Side-chain replacements in a minibinder against a RidA family protein

The target is a RidA family protein from Pseudomonadota. Its site combines a mostly helical surface, rich in small and nonpolar side chains, with neighboring loops that carry charged residues.

Target sequence: MNKQHSTGIAEHVGRYADAVEAPAGSRWLYTAGTPGMRADGTLPSDITGQTELAWSNIMTALDKAGMTAADIVKMTHYLVNPADLAACVAVRSRVLGELRPASMLMVVAALPRPDFLVEVEVVAARAAT

Starting design, a minibinder of 63 residues: NRFEREYGALERLAKYLIDAASKAYKKAAASGDKEDWEYYYRLMEALEDTNDRMERLRREAAQ

Computed backbone of the complex, before any changes:
């Protein structure tokens, strides 16, 4: 099982783990940077809708690999507007519940398309039985 | 029912806090004032607490 480690920093910053250690022999899943895009290529115009869809797309990838959100060891959110942080965090909280993967969130100058307000990527690990 | 009333109230609060935090960020970034940043951080903490309460209710409803 994945193990959380504290450095004492996250408790001052947000709802995530400082570090997550995967056990030896784990199988791994790496997602691509994942936008809030529907299967037909369309996106909601708002940050909440896009963040929800990005996570929905992440959950689909996890499910296809026989994993769940509990297997996420690290998540990275890429935003283009720093004022969107609160909305992004609210979606993250609802999706993850009590789960606390390691986390990075950064505001970048741009994403590959101008209509992308957010992309999410995760690294997940599941111990061999 | 009680879950719908309580959860709905928290959802409305969370939506308010998201909007308020966005505006507070823009104000603090423009002013640079320590007090404006402190207000933004208090709103973010209130939002996180609201999210935690909503998660607790979801868990209780699933039991």
């Amino acid at each position: 099982m994945n193990k959380q480690h504290s450095t004492g920093i996250a408790e001052h910053v947000g709802r995530y783990a400082d570090a997550v250690e995967a056990p030896a022999g784990s199988r791994w899943l790496y997602t691509a940077g994942t936008p809030g895009m529907r299967a037909d290529g369309t996106l909601p115009s708002d940050i909440t809708g896009q963040t929800e869809l990005a996570w929905s797309n992440i959950m689909t990838a996890l499910d296809k690999a026989g994993m769940t959100a509990a297997d996420i060891v690290k998540m990275t959110h890429y935003l283009v507007n720093p004022a969107d942080l609160a909305a992004c965090v609210a979606v993250r909280s609802r999706v993850l519940g009590e789960l606390r993967p390691a986390s990075m969130l950064m505001v970048v100058a741009a994403l590959p398309r101008p209509d992308f307000l957010v992309e999410v990527e995760v690294v997940a690990a599941r111990a061999a039985t | 029912n009680r879950f719908e009333r309580e959860y709905g109230a928290l959802e409305r609060l969370a939506k308010y806090l998201i909007d308020a935090a966005s505006k507070a960020y823009k104000k603090a970034a423009a002013s640079g004032d320590k007090e404006d940043w402190e207000y933004y951080y208090r709103l973010m903490e209130a939002l996180e607490d609201t999210n935690d309460r909503m998660e607790r209710l979801r868990r209780e409803a699933a039991q």

Binder helix 1 lies against target P82, A83, A86, A87 and A90. Helix 2 runs from target L85 and A86 past S93 to the loop residues G97 and E98, and turns several acidic side chains toward target R15. All structures and outcomes here are computed predictions, and none has been measured. Each trial modifies the best design so far and is compared with it.

1. Replacing R with S at position 58 and R with K at position 59, near the end of helix 2, is predicted to weaken binding. Binder K59 keeps the salt bridge to target E98, but S58 gives up a light touch on target S93 and R94, and binder M44 loses contact with target L85. The two replacements' effects cannot be separated here.

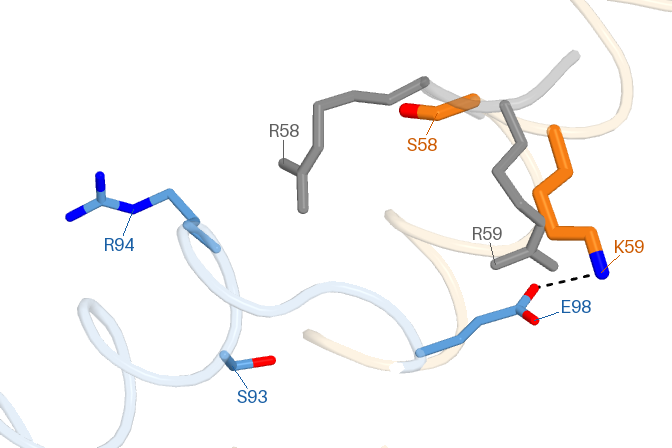
R to S at position 58 and R to K at position 59, with old side chains gray, new ones orange and target S93, R94 and E98 blue. In every panel, a dashed line is a polar contact in that particular model; some don't hold up in repeat predictions, and the text doesn't count them.

2. Y to F at position 25, in helix 1, ranks lower. Either ring rests against target P82 and A83, so the contacts do not explain why removing the hydroxyl matters.

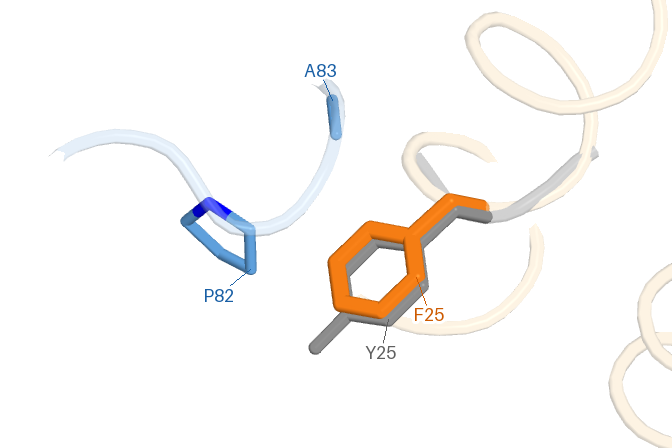
Y to F at position 25, beside target P82 and A83.

3. L to V at position 47 with E to Q at position 48, both in helix 2, leaves predicted binding about the same. The shorter valine only grazes target A86, while glutamine lies against target R15 as glutamate does, suggesting that position 48 needs no negative charge. Small contact gains and a loss elsewhere may cancel out. Neither replacement is kept.

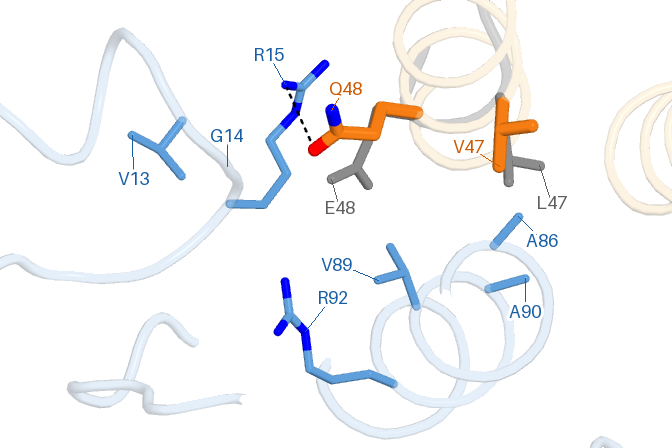
L to V at position 47 and E to Q at position 48, near target R15, A86 and V89.

4. For K to R at position 23 with Y to F at position 25, the predicted effect is negative. Neither side chain at position 23 steadily touches the target. The ring at position 25 keeps its partners, but binder S22 loses its hydrogen bond to the backbone of target A83. Given trial 2, phenylalanine could account for the decline.

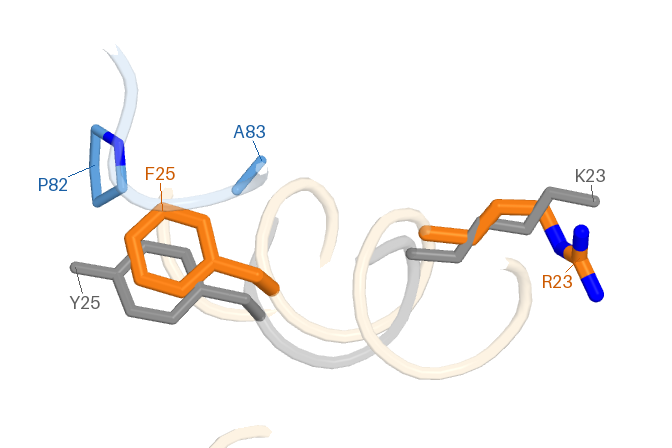
K to R at position 23 and Y to F at position 25, with target P82 and A83.

5. E to R at position 48 is expected to hurt. Glutamate sits against target R15, whereas the arginine variant cannot be placed reliably on the target. Repulsion between the two arginines is a plausible cause.

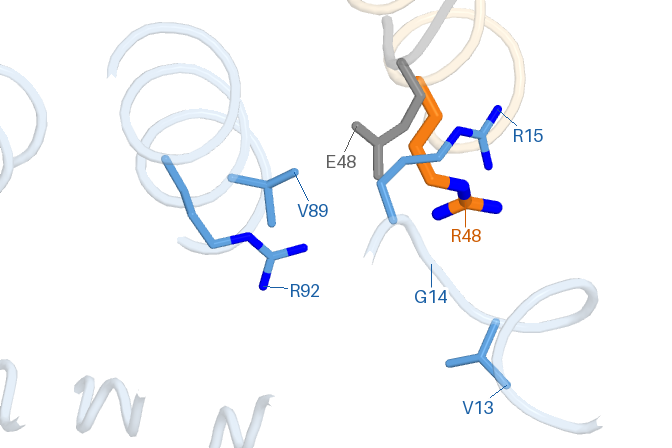
E to R at position 48, near target G14, R15 and V89.

6. E to D at position 45, in helix 2, makes little predicted difference and is not kept. Aspartate, one carbon shorter, loses the salt bridge to target R15. That bridge appears dispensable, perhaps because binder D49 and D52 pair with the same arginine.

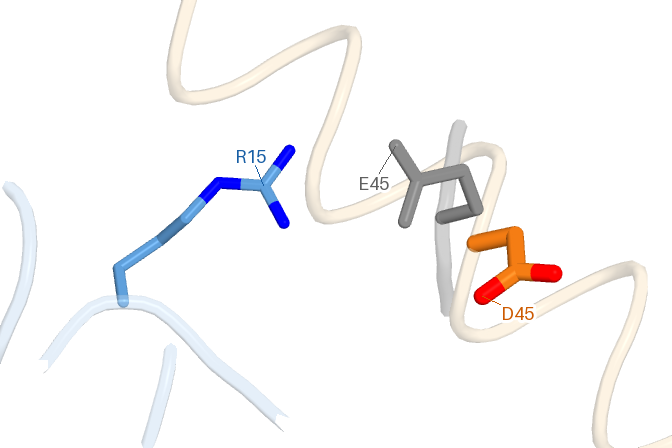
E to D at position 45, with target R15.

7. E to Y at position 48 with E to A at position 55 is predicted to strengthen binding, and this becomes the best design so far. Tyrosine keeps the contact with target R15 and extends it to G14 and V89. Alanine still touches target G97 but removes a negative charge from beside target E98. Broader packing and reduced repulsion may both contribute, though neither is tested alone.

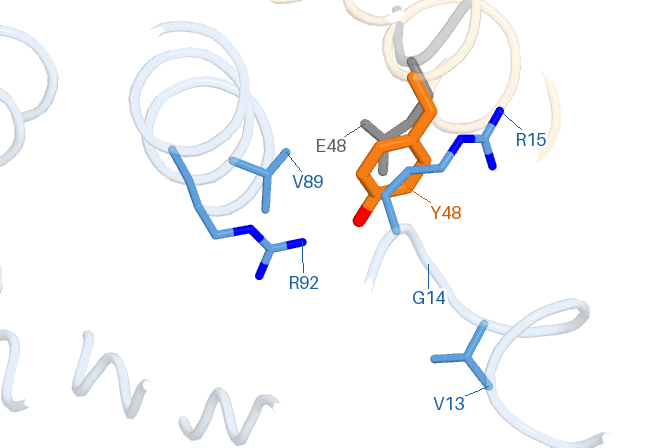
E to Y at position 48, with target G14, R15 and V89.

8. Y to V at position 40, in helix 2, ranks far lower. Tyrosine only brushes target L85, and valine makes no lasting contact. Binder Y25 also loses its packing against target A83, and binder D52 against target R15. These scattered losses suggest that the large ring helps seat the helices.

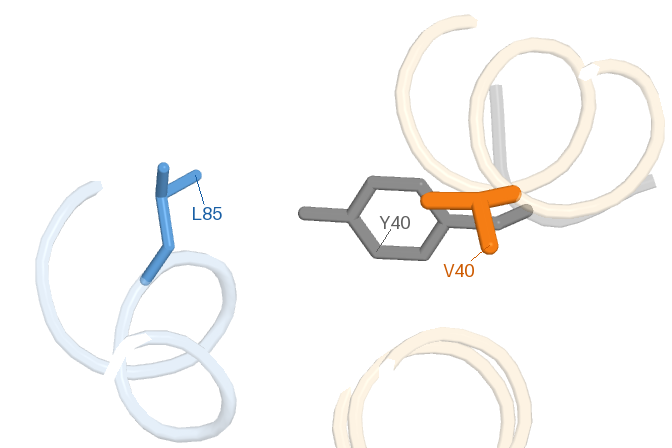
Y to V at position 40, beside target L85.

9. Y to M at position 25 with R to L at position 59 is predicted to diminish binding sharply. Methionine still meets target P82 and A83, and leucine still touches target E98 but cannot form a salt bridge. The lost charge pair, the lost tyrosine or both may be responsible.

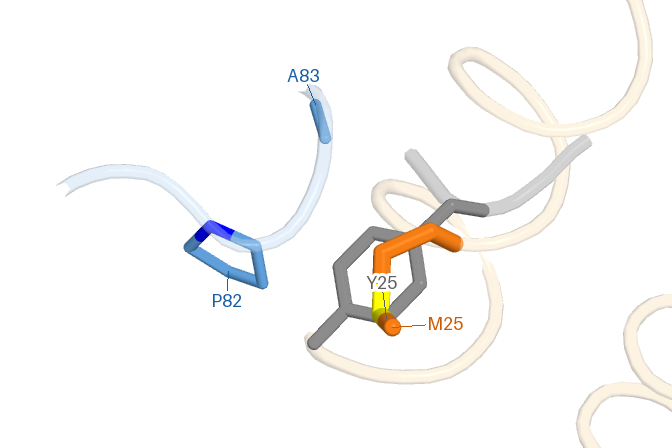
Y to M at position 25, with target P82 and A83.

10. With N to R at position 51, in helix 2, the predicted effect is strongly negative. Asparagine fits against target S93, while the variant has no dependable modelled placement. A long, charged side chain may be hard to accommodate so close to the target helix.

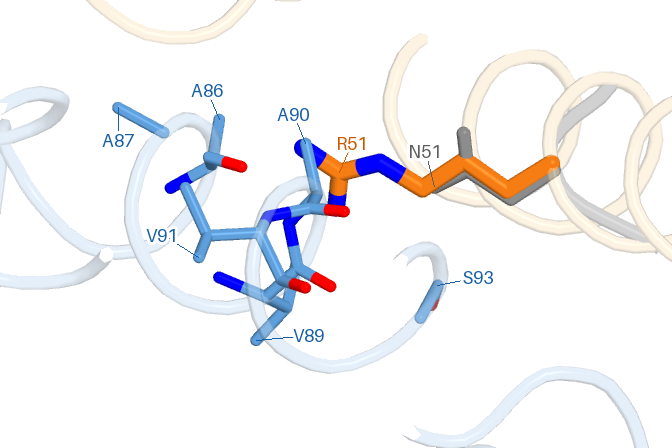
N to R at position 51, laid onto the earlier design's pose, near target V89, A90 and S93.

11. L to F at position 47 with N to Y at position 51 is expected to hurt greatly. The original residues meet target A86 and S93, respectively, and with the two rings the arrangement of the complex becomes uncertain. Crowding is a reasonable inference, although it cannot be assigned to either ring from this pair.

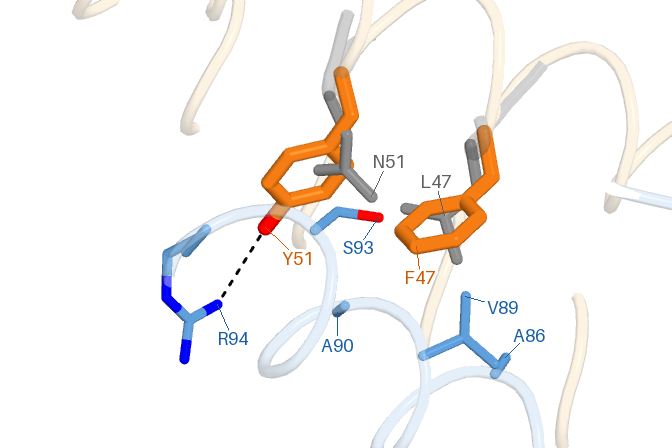
L to F at position 47 and N to Y at position 51, near target A86, A90 and S93.

12. A to E at position 14, in helix 1, is predicted to boost binding and is carried forward. Alanine has no steady partner, and glutamate just reaches target A90. So slight a contact hardly explains the gain, though attraction to target R94, one helical turn further along, might contribute.

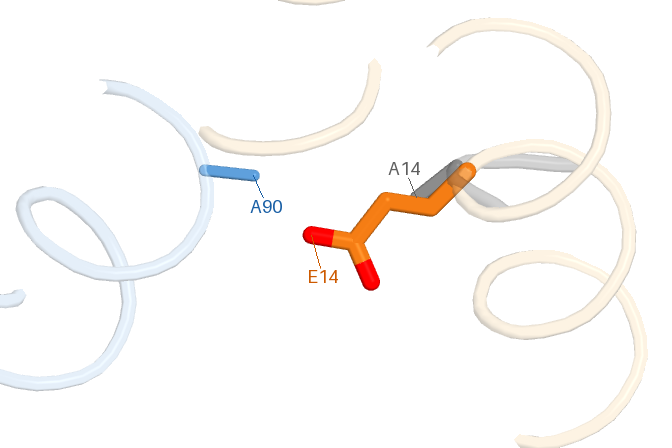
A to E at position 14, beside target A90.

13. A to V at position 55 with R to G at position 58 ranks lower. Valine touches target G97 as alanine does, but glycine loses the hydrogen bond that binder R58 now makes to the backbone of target S93. Glycine also tends to loosen helices, which may matter more, and a cost from valine cannot be excluded.

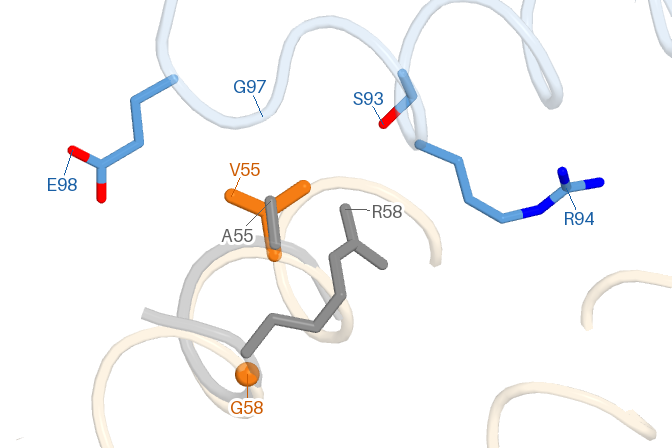
A to V at position 55 and R to G at position 58, with target S93, R94, G97 and E98.

14. R to K at position 59, this time alone, is predicted to be neutral, and arginine stays. Lysine packs less against target E98 but preserves the salt bridge, so the charge seems to be what counts. This points toward serine 58 in trial 1, although the surrounding design differs.

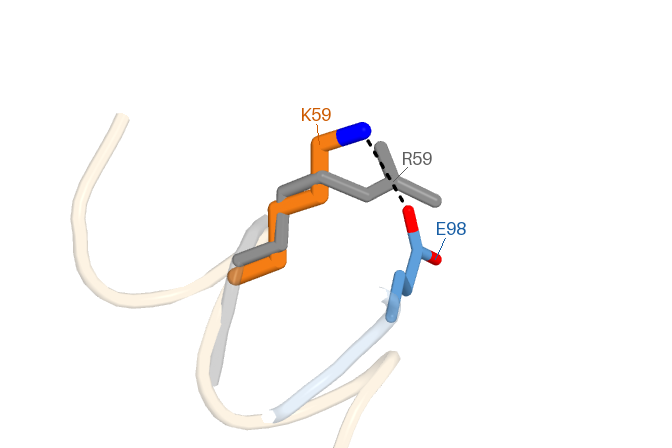
R to K at position 59, with target E98.

15. N to W at position 51 is predicted to weaken binding. Tryptophan touches target V89 and A90 as well as S93, but binder L47 loses contact with target A86. The bulky ring may gain its own contacts by propping its neighbor away from the surface.

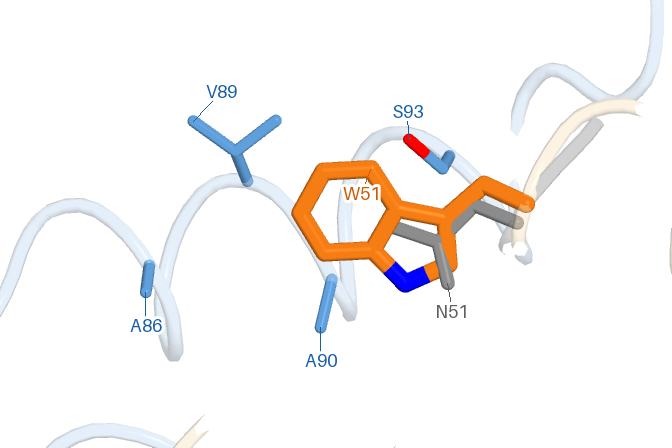
N to W at position 51, near target A86, V89, A90 and S93.

16. R to E at position 12, in helix 1, ranks about level and is not adopted. Neither residue has a stable contact with the target, which probably explains why even a charge reversal is tolerated.

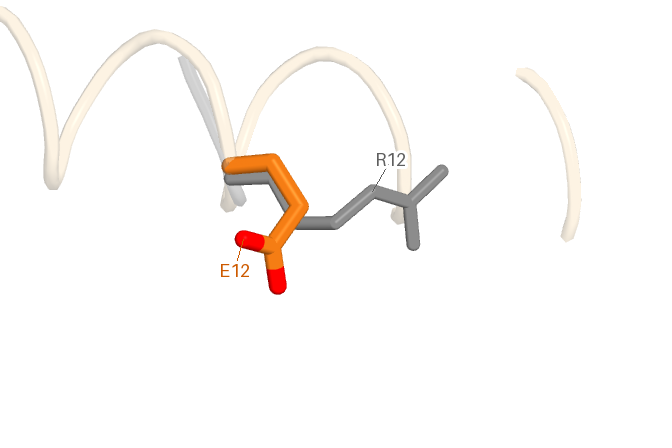
R to E at position 12, with no target residue near enough to draw.

17. For D to K at position 52, in helix 2, the predicted effect is large and negative. Aspartate forms salt bridges with target R15 and R100 in the best design so far, whereas lysine engages neither and is probably repelled. New bridges from binder E11 and E14 to target R94 do not compensate.

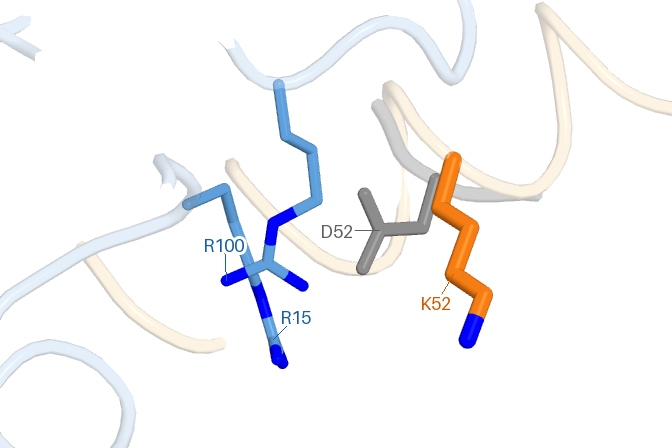
D to K at position 52, with target R15 and R100.

18. L to Y at position 47 is predicted to diminish binding severely. Leucine rests on target A86, but with tyrosine no trustworthy pose emerges. Taken with the valine of trial 3 and the phenylalanine of trial 11, this suggests a space too tight for an aromatic ring.

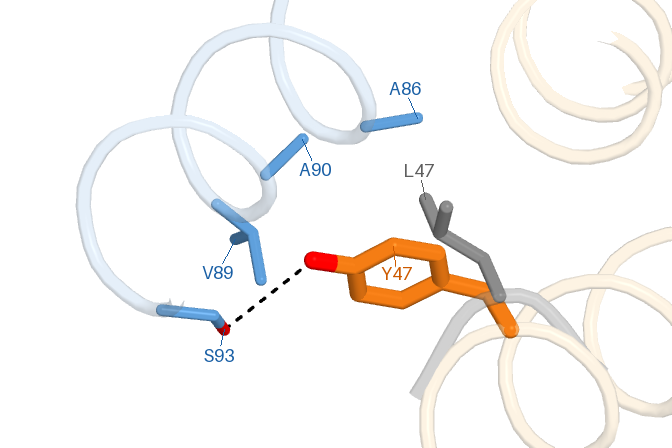
L to Y at position 47, near target A86, V89, A90 and S93.

19. R to K at position 58 leaves expected binding essentially unchanged, so arginine remains. The hydrogen bond to the backbone of target S93 disappears, while binder E11 and E14 gain salt bridges to target R94. Either these offset the loss, or a long, helix-friendly side chain matters more than the bond itself.

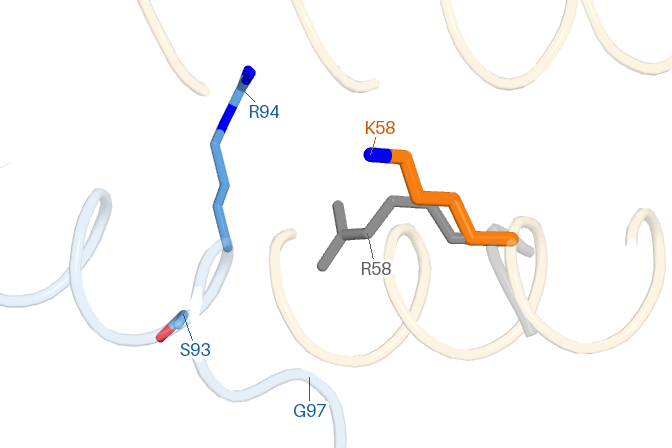
R to K at position 58, near target S93, R94 and G97.

The best design overall is that of trial 12, which ranks far higher than the start and has a confidently predicted interface. It carries A to E at position 14, E to Y at position 48 and E to A at position 55.

Final sequence: NRFEREYGALERLEKYLIDAASKAYKKAAASGDKEDWEYYYRLMEALYDTNDRMARLRREAAQ

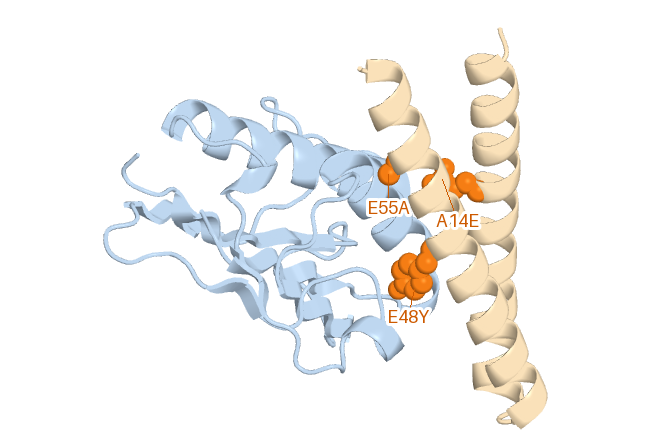
The final complex, with the target pale blue, the binder pale orange and side chains that differ from the start as orange spheres.

Against this target's helical surface, the predictions favor a close, largely nonpolar fit. Binder I18, S22, K26 and M44 supply part of it, though none is varied here. Tyrosine is preferred at position 25, over target P82 and A83, and at position 40, despite its light contact. Position 47 suits a modest aliphatic side chain, and position 51 a compact one such as asparagine. At the edge of this surface, glutamate ranks above alanine at position 14.

At the loops, the predictions favor complementary charge: aspartate at position 52 facing target R15 and R100, supported by binder D49 at R15, and arginine or lysine at position 59 facing target E98. They also favor tyrosine at position 48 together with alanine at position 55, and a long basic residue at position 58. The choices to avoid are positive charge at positions 48 and 52, bulky side chains at positions 47 and 51, a small one at position 40, and probably serine or glycine at position 58.